Engineer: The target is a winged helix-turn-helix domain-containing protein from Bacillota: MRTIQDILKIDDHYQLDINRQLLLKNGFSIGLSRIECRILYYLALHLGRPVPSEQIVAYVWGDESYISKQSLYVYINRVRKHLEDDPKHPKHLLTIHGFGYILALHGTAEGS

The starting design is a 72-residue minibinder: MTEEQKEMVEAIENAFYISIYNLEEKVYKKYKKEGGGLSEKEYKLFFKFLKEIKATFHDKMEELEKKLDELN

This is the structural model for those sequences.
Amino acid sequence: MRTIQDILKIDDHYQLDINRQLLLKNGFSIGLSRIECRILYYLALHLGRPVPSEQIVAYVWGDESYISKQSLYVYINRVRKHLEDDPKHPKHLLTIHGFGYILALHGTAEGS
Amino acid sequence: MTEEQKEMVEAIENAFYISIYNLEEKVYKKYKKEGGGLSEKEYKLFFKFLKEIKATFHDKMEELEKKLDELN
Repeated sequence: MRTIQDILKIDDHYQLDINRQLLLKNGFSIGLSRIECRILYYLALHLGRPVPSEQIVAYVWGDESYISKQSLYVYINRVRKHLEDDPKHPKHLLTIHGFGYILALHGTAEGS
Repeated sequence: MTEEQKEMVEAIENAFYISIYNLEEKVYKKYKKEGGGLSEKEYKLFFKFLKEIKATFHDKMEELEKKLDELN
């Protein structure tokens, strides 16, 4: 099935083409792996709100997955490489220690 | 880079970030421990150190990848 509605518009500068696994960042296309795309998509659905690590794992790998939080962190850093202007100092995809992650695209995320 | 080189780079990155996650979680848990553990000042110092280690690792991995490309 082909639909033009498979593109998630996060804001004016960031869009996610789920079917093509492309991050559209300020008009540039960046290829994502399947897992990277699913993580970013789910966080974008919750834009600006913290998401528990367990919830991300369940969405991306399924409810019966035993994917560890350590493994999730590896993938988070891979997403940061594509998303962040400086992956060493992330400003959009932030860790909320002891809880999970938050995606913020218009400024500093709030640590809730 | 060749596929073999990419696999090794990925293996190094995976091992590193798994270890860093565990260390960051341990520092955080010791800070949250009621009745004692790390002070806020100590917590910030350990976290700053780990952030510096991650930044250094990133730069070294970029250097490694560049050198690997030069061999091809």

Where does it sit?

Analyst: Binder helix 1 lies along the target helix spanning Lys69 to Lys81 and reaches the target's His97 loop. Helix 2 also meets that loop, along with target Tyr73 and the Pro87 and Lys88 loop. All structures and effects here come from comparing computed models of the interface, with nothing measured.

Engineer: What does E13R/N14H/Y17Q do?

Analyst: It scores far below the starting design, our baseline. Binder Glu13 originally forms a salt bridge with target Lys81, Asn14 hydrogen-bonds to target Arg78, and Tyr17 rests on target Tyr73, Val74 and Asn77. The mutant cannot be placed reliably, perhaps because arginine repels the lysine or glutamine cannot replace the ring.

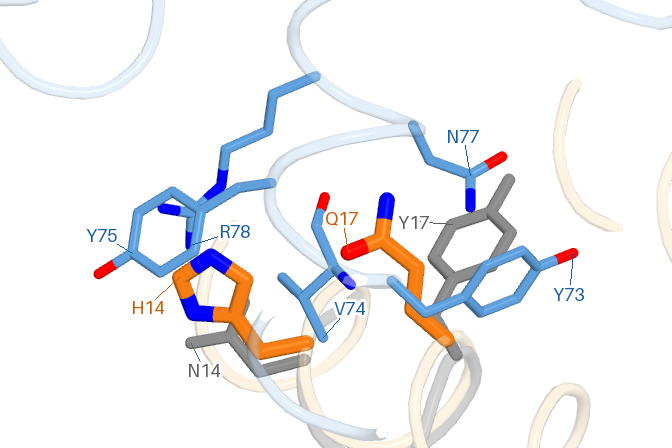
Y17Q and N14H are overlaid on the baseline pose near target Tyr73, Val74, Asn77 and Arg78, with old side chains gray, new ones orange and target residues blue. Each close-up shows one of several predicted models, with close polar atoms joined by dashes; the text goes by what most predictions agree on, which may be fewer bonds.

Engineer: And I18L/E25S?

Analyst: The calculation strongly disfavors it. In helix 1, Ile18 lies against target Gln70, while Glu25 grazes target His97 and Gly98. The mutant has no dependable pose, so the effects of altered branching and lost charge remain unresolved.

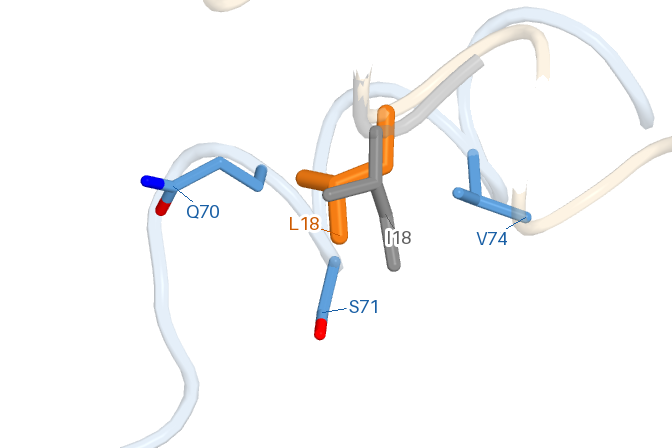
I18L is overlaid on the baseline pose beside target Gln70, Ser71 and Val74.

Engineer: What about Y17I/I18L?

Analyst: It is a far poorer predicted binder, with no clear placement. Isoleucine is hydrophobic but lacks the broad ring that binder Tyr17 lays on the target helix. That may matter, although I18L could also be responsible.

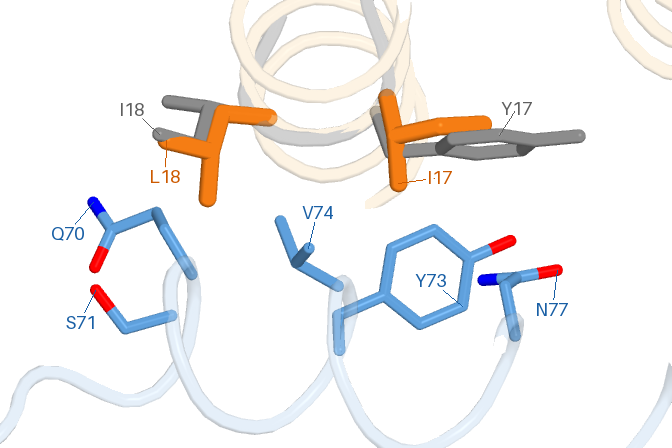
Y17I and I18L are superimposed on the baseline near target Gln70, Tyr73, Val74 and Asn77.

Engineer: How does E24Y/F47Y fare?

Analyst: It underperforms badly in silico. Binder Glu24 and Phe47 both touch target His97, one from each helix. Adding a ring and a hydroxyl might crowd that loop, but the mutant's position is too uncertain to tell.

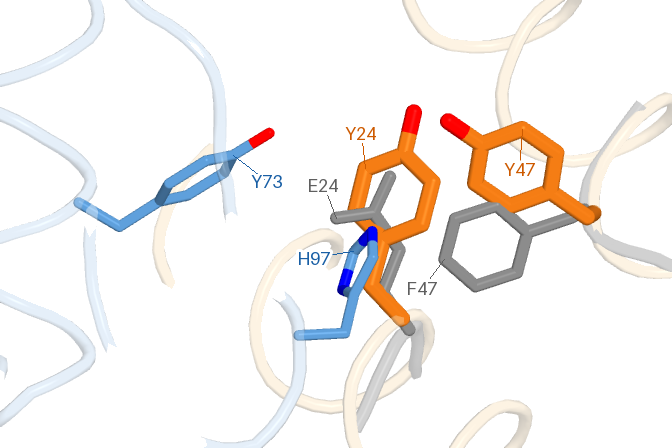
E24Y and F47Y are overlaid on the baseline pose by target Tyr73 and His97.

Engineer: What happens with N14D/H58M?

Analyst: It scores far above the baseline and replaces it. Binder Asp14 turns the hydrogen bond with target Arg78 into a salt bridge and also touches target Val74. In helix 2, Met58 lies against target Pro87 and Lys88, as histidine does. Charge pairing plausibly helps, and flexible methionine may suit the proline ring and lysine's hydrocarbon stem, but neither substitution is isolated.

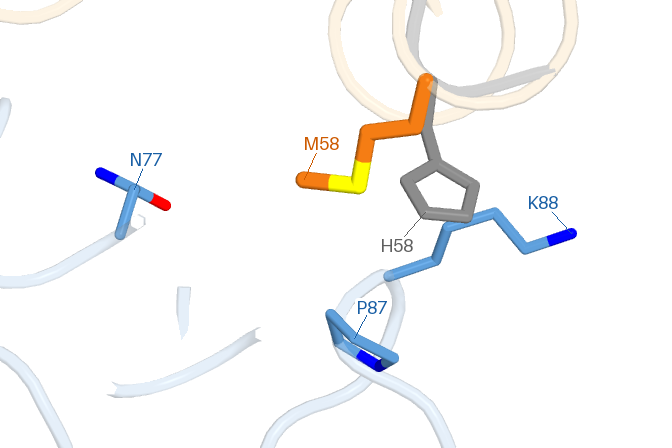
H58M is shown with target Asn77, Pro87 and Lys88.

Engineer: On that baseline, what does I20M/A55E do?

Analyst: It is favored by the calculation, and both substitutions carry forward. Binder Glu55 keeps alanine's contact with target Lys88 and reaches target His89, adding packing and a hydrogen bond. Binder Met20 only brushes target Tyr73, where isoleucine sits more firmly. Elsewhere, binder Glu24 gains a hydrogen bond to that tyrosine, while binder Glu65 loses its salt bridge to target Lys81. The new hydrogen bonds may outweigh those losses.

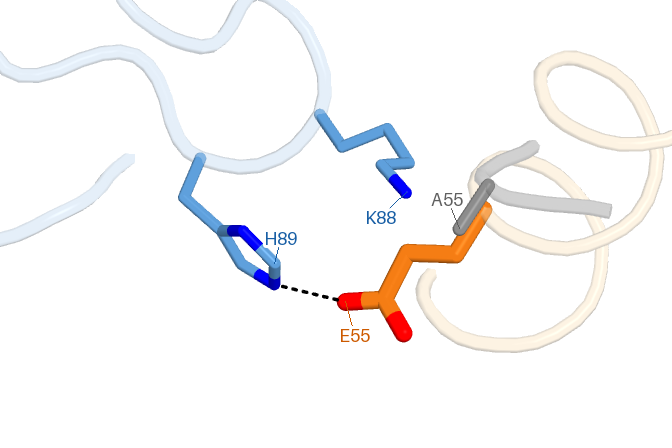
A55E is shown beside target Lys88 and His89.

Engineer: And E55D/E65M?

Analyst: That is expected to hurt considerably. Binder Asp55 still touches target Lys88 but loses target His89, probably because it is shorter. Binder Met65 gives up a faint contact with target Lys81. Backbone hydrogen bonds shift too: binder Lys51 gains one to target Lys88, and binder Glu25 loses one to target Gly98.

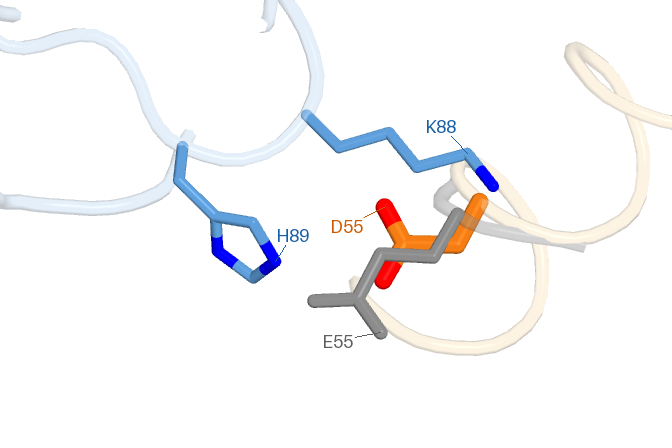
E55D appears next to target Lys88 and His89.

Engineer: What about E13N/Y21E/E65V?

Analyst: It scores far below the baseline and finds no reliable pose. It removes both binder acids near target Lys81, along with the helix 1 ring covering target Lys69, Gln70 and Tyr73. Lost charge attraction and lost packing are both plausible causes.

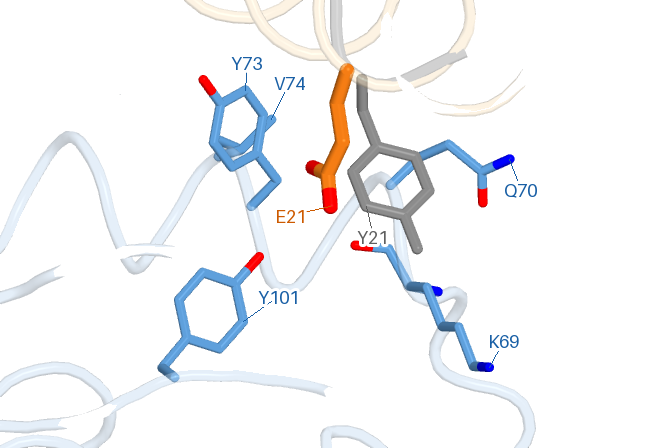
Y21E is overlaid on the baseline pose among target Lys69, Gln70 and Tyr73.

Engineer: How does E13P/Y21V/D59E compare?

Analyst: It is heavily disfavored, and its placement is uncertain. Proline cannot pair with target Lys81 and may distort helix 1, while valine offers much less surface than binder Tyr21. D59E lengthens the acid that pairs with target Lys88. Any of these could contribute.

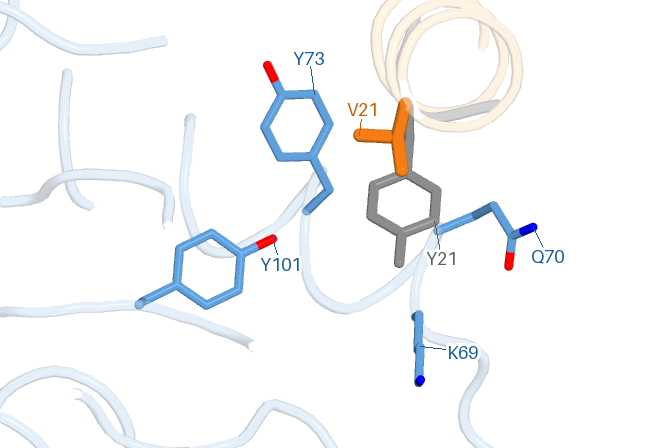
Y21V is superimposed on the baseline near target Lys69, Gln70 and Tyr73.

Engineer: And D14L/E24L?

Analyst: This mutant is a much poorer predicted binder. Leucine can supply neither binder Asp14's salt bridge to target Arg78 nor binder Glu24's hydrogen bond to target Tyr73. No trustworthy pose emerges, so a preference for polar side chains here is only an inference.

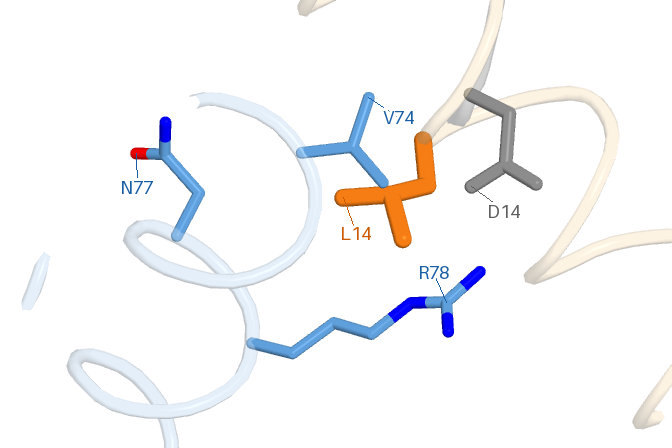
D14L is overlaid on the baseline pose by target Val74, Asn77 and Arg78.

Engineer: What does E24K/E25I give?

Analyst: A large drop in silico, with no settled pose. In the baseline, binder Glu24 contacts target Tyr73 and His97, and binder Glu25 hydrogen-bonds to the backbone of target Gly98. Neither new side chain can accept a hydrogen bond, which may contribute.

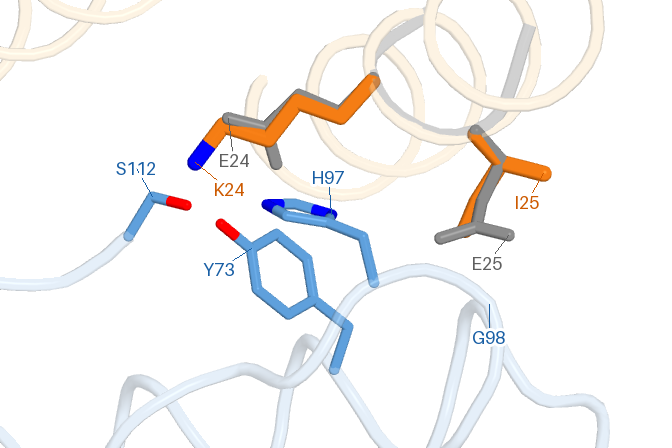
E24K and E25I are superimposed on the baseline near target Tyr73, His97 and Gly98.

Engineer: How about Y28K/K51R?

Analyst: The calculation disfavors it sharply and leaves its position unresolved. Y28K removes the helix 1 ring lying against target His97 and Gly98. K51R keeps the helix 2 charge that pairs with target Glu110 but changes its shape. Losing the ring seems the likelier cause, though the two are not separated.

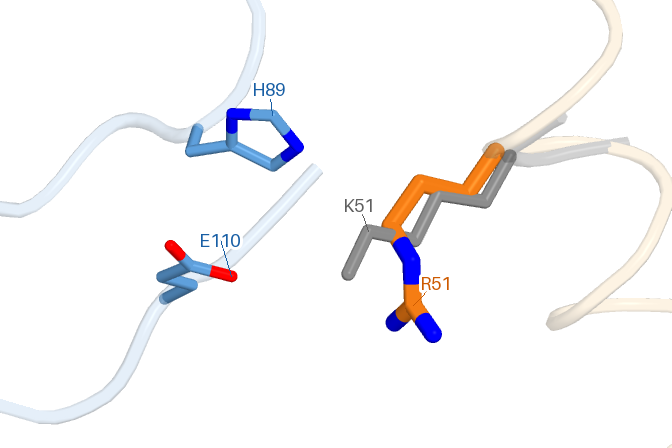
K51R is overlaid on the baseline pose with target His89 and Glu110.

Engineer: And Y21N/E25D/M58L?

Analyst: It underperforms the baseline by a wide margin, without a convincing modelled pose. Asparagine probably cannot cover the target helix as binder Tyr21 does. The mutant also shortens the acid facing target Gly98 and puts a branched side chain by target Pro87 and Lys88.

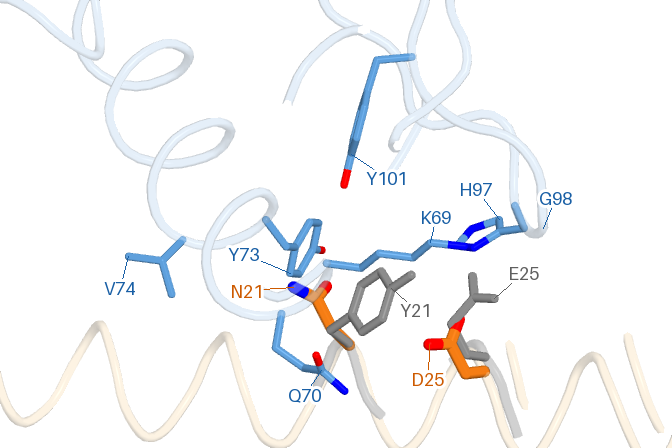
Y21N and E25D are superimposed on the baseline near target Lys69, Gln70, Tyr73, His97 and Gly98.

Engineer: What about D14E/E25D/F47M?

Analyst: It is a better predicted binder and becomes the baseline. Binder Glu14 still touches target Val74 but loses the salt bridge to target Arg78. Binder Asp25 loses the hydrogen bond to target Gly98, and binder Met47 takes over phenylalanine's contact with target His97. Binder Ile18 also loses packing against target Val74, and binder Glu24 its hydrogen bond to target Tyr73. These contacts do not explain the gain.

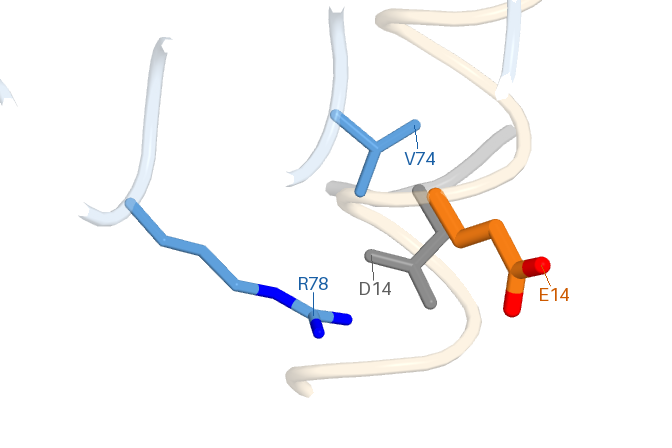
D14E is shown with target Val74 and Arg78.

Engineer: How does N22E/E24K fare?

Analyst: It is expected to hurt greatly, and cannot be positioned with confidence. Binder Asn22 nestles against target Gln70 and hydrogen-bonds to it, a fit that a longer, charged glutamate may spoil. Binder Glu24 now only grazes target Tyr73, His97 and Ser112, yet reversing its charge could still matter.

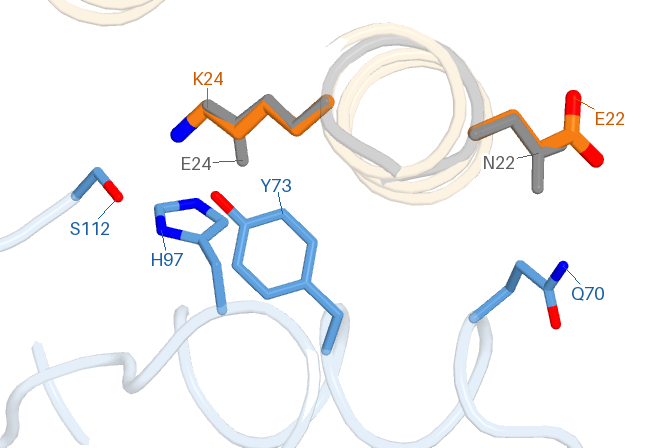
E24K and N22E are overlaid on the baseline pose near target Gln70, Tyr73 and His97.

Engineer: And E24R/Y43S/E55Q?

Analyst: It scores far below the baseline, with no dependable placement. Arginine adds bulk and positive charge near target His97, while serine removes a helix 2 ring that lightly touches it. Glutamine could still hydrogen-bond to target His89, but lacks the negative charge that may suit neighboring Lys88.

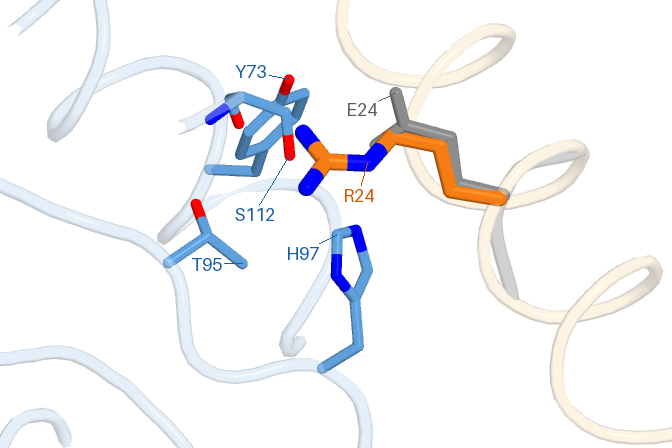
E24R is superimposed on the baseline beside target Tyr73, His97 and Ser112.

Engineer: Which design is best overall?

Analyst: The one carrying N14E/I20M/E25D/F47M/A55E/H58M, which scores far above the start and has a confidently predicted interface: MTEEQKEMVEAIEEAFYISMYNLEDKVYKKYKKEGGGLSEKEYKLFMKFLKEIKETFMDKMEELEKKLDELN

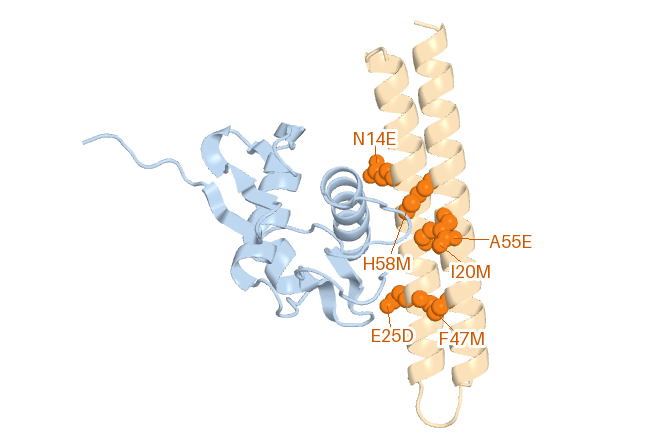
The final complex shows the target in pale blue and the binder in pale orange, with side chains that differ from the start as orange spheres.

Engineer: What does this target want from a binder?

Analyst: The predictions favor aromatic packing bordered by polar partners, though every substitution comes in a group, so individual preferences are inferred. On helix 1, Tyr17 and Tyr21 cover the target helix around Tyr73, Ile18 and Asn22 meet target Gln70, and Tyr28 rests on the target's His97 loop. Binder Glu13 pairs with target Lys81, and either acid suits binder position 14, even without a salt bridge.

On helix 2, they favor methionines at 47 and 58 against the target loops, Lys51 facing target Glu110, and Lys54 hydrogen-bonding to target Tyr73. Binder Asp59 pairs with target Lys88, and position 55 appears to want an acid long enough to reach target His89.

They disfavor combinations that remove the helix 1 tyrosines at 17, 21 or 28, swap binder Ile18 for leucine, replace binder Glu13, or shorten or neutralize binder Glu55. Keeping binder Glu24 also looks prudent despite its faint contacts, since every mutant with an aromatic, aliphatic or basic residue there scores far lower.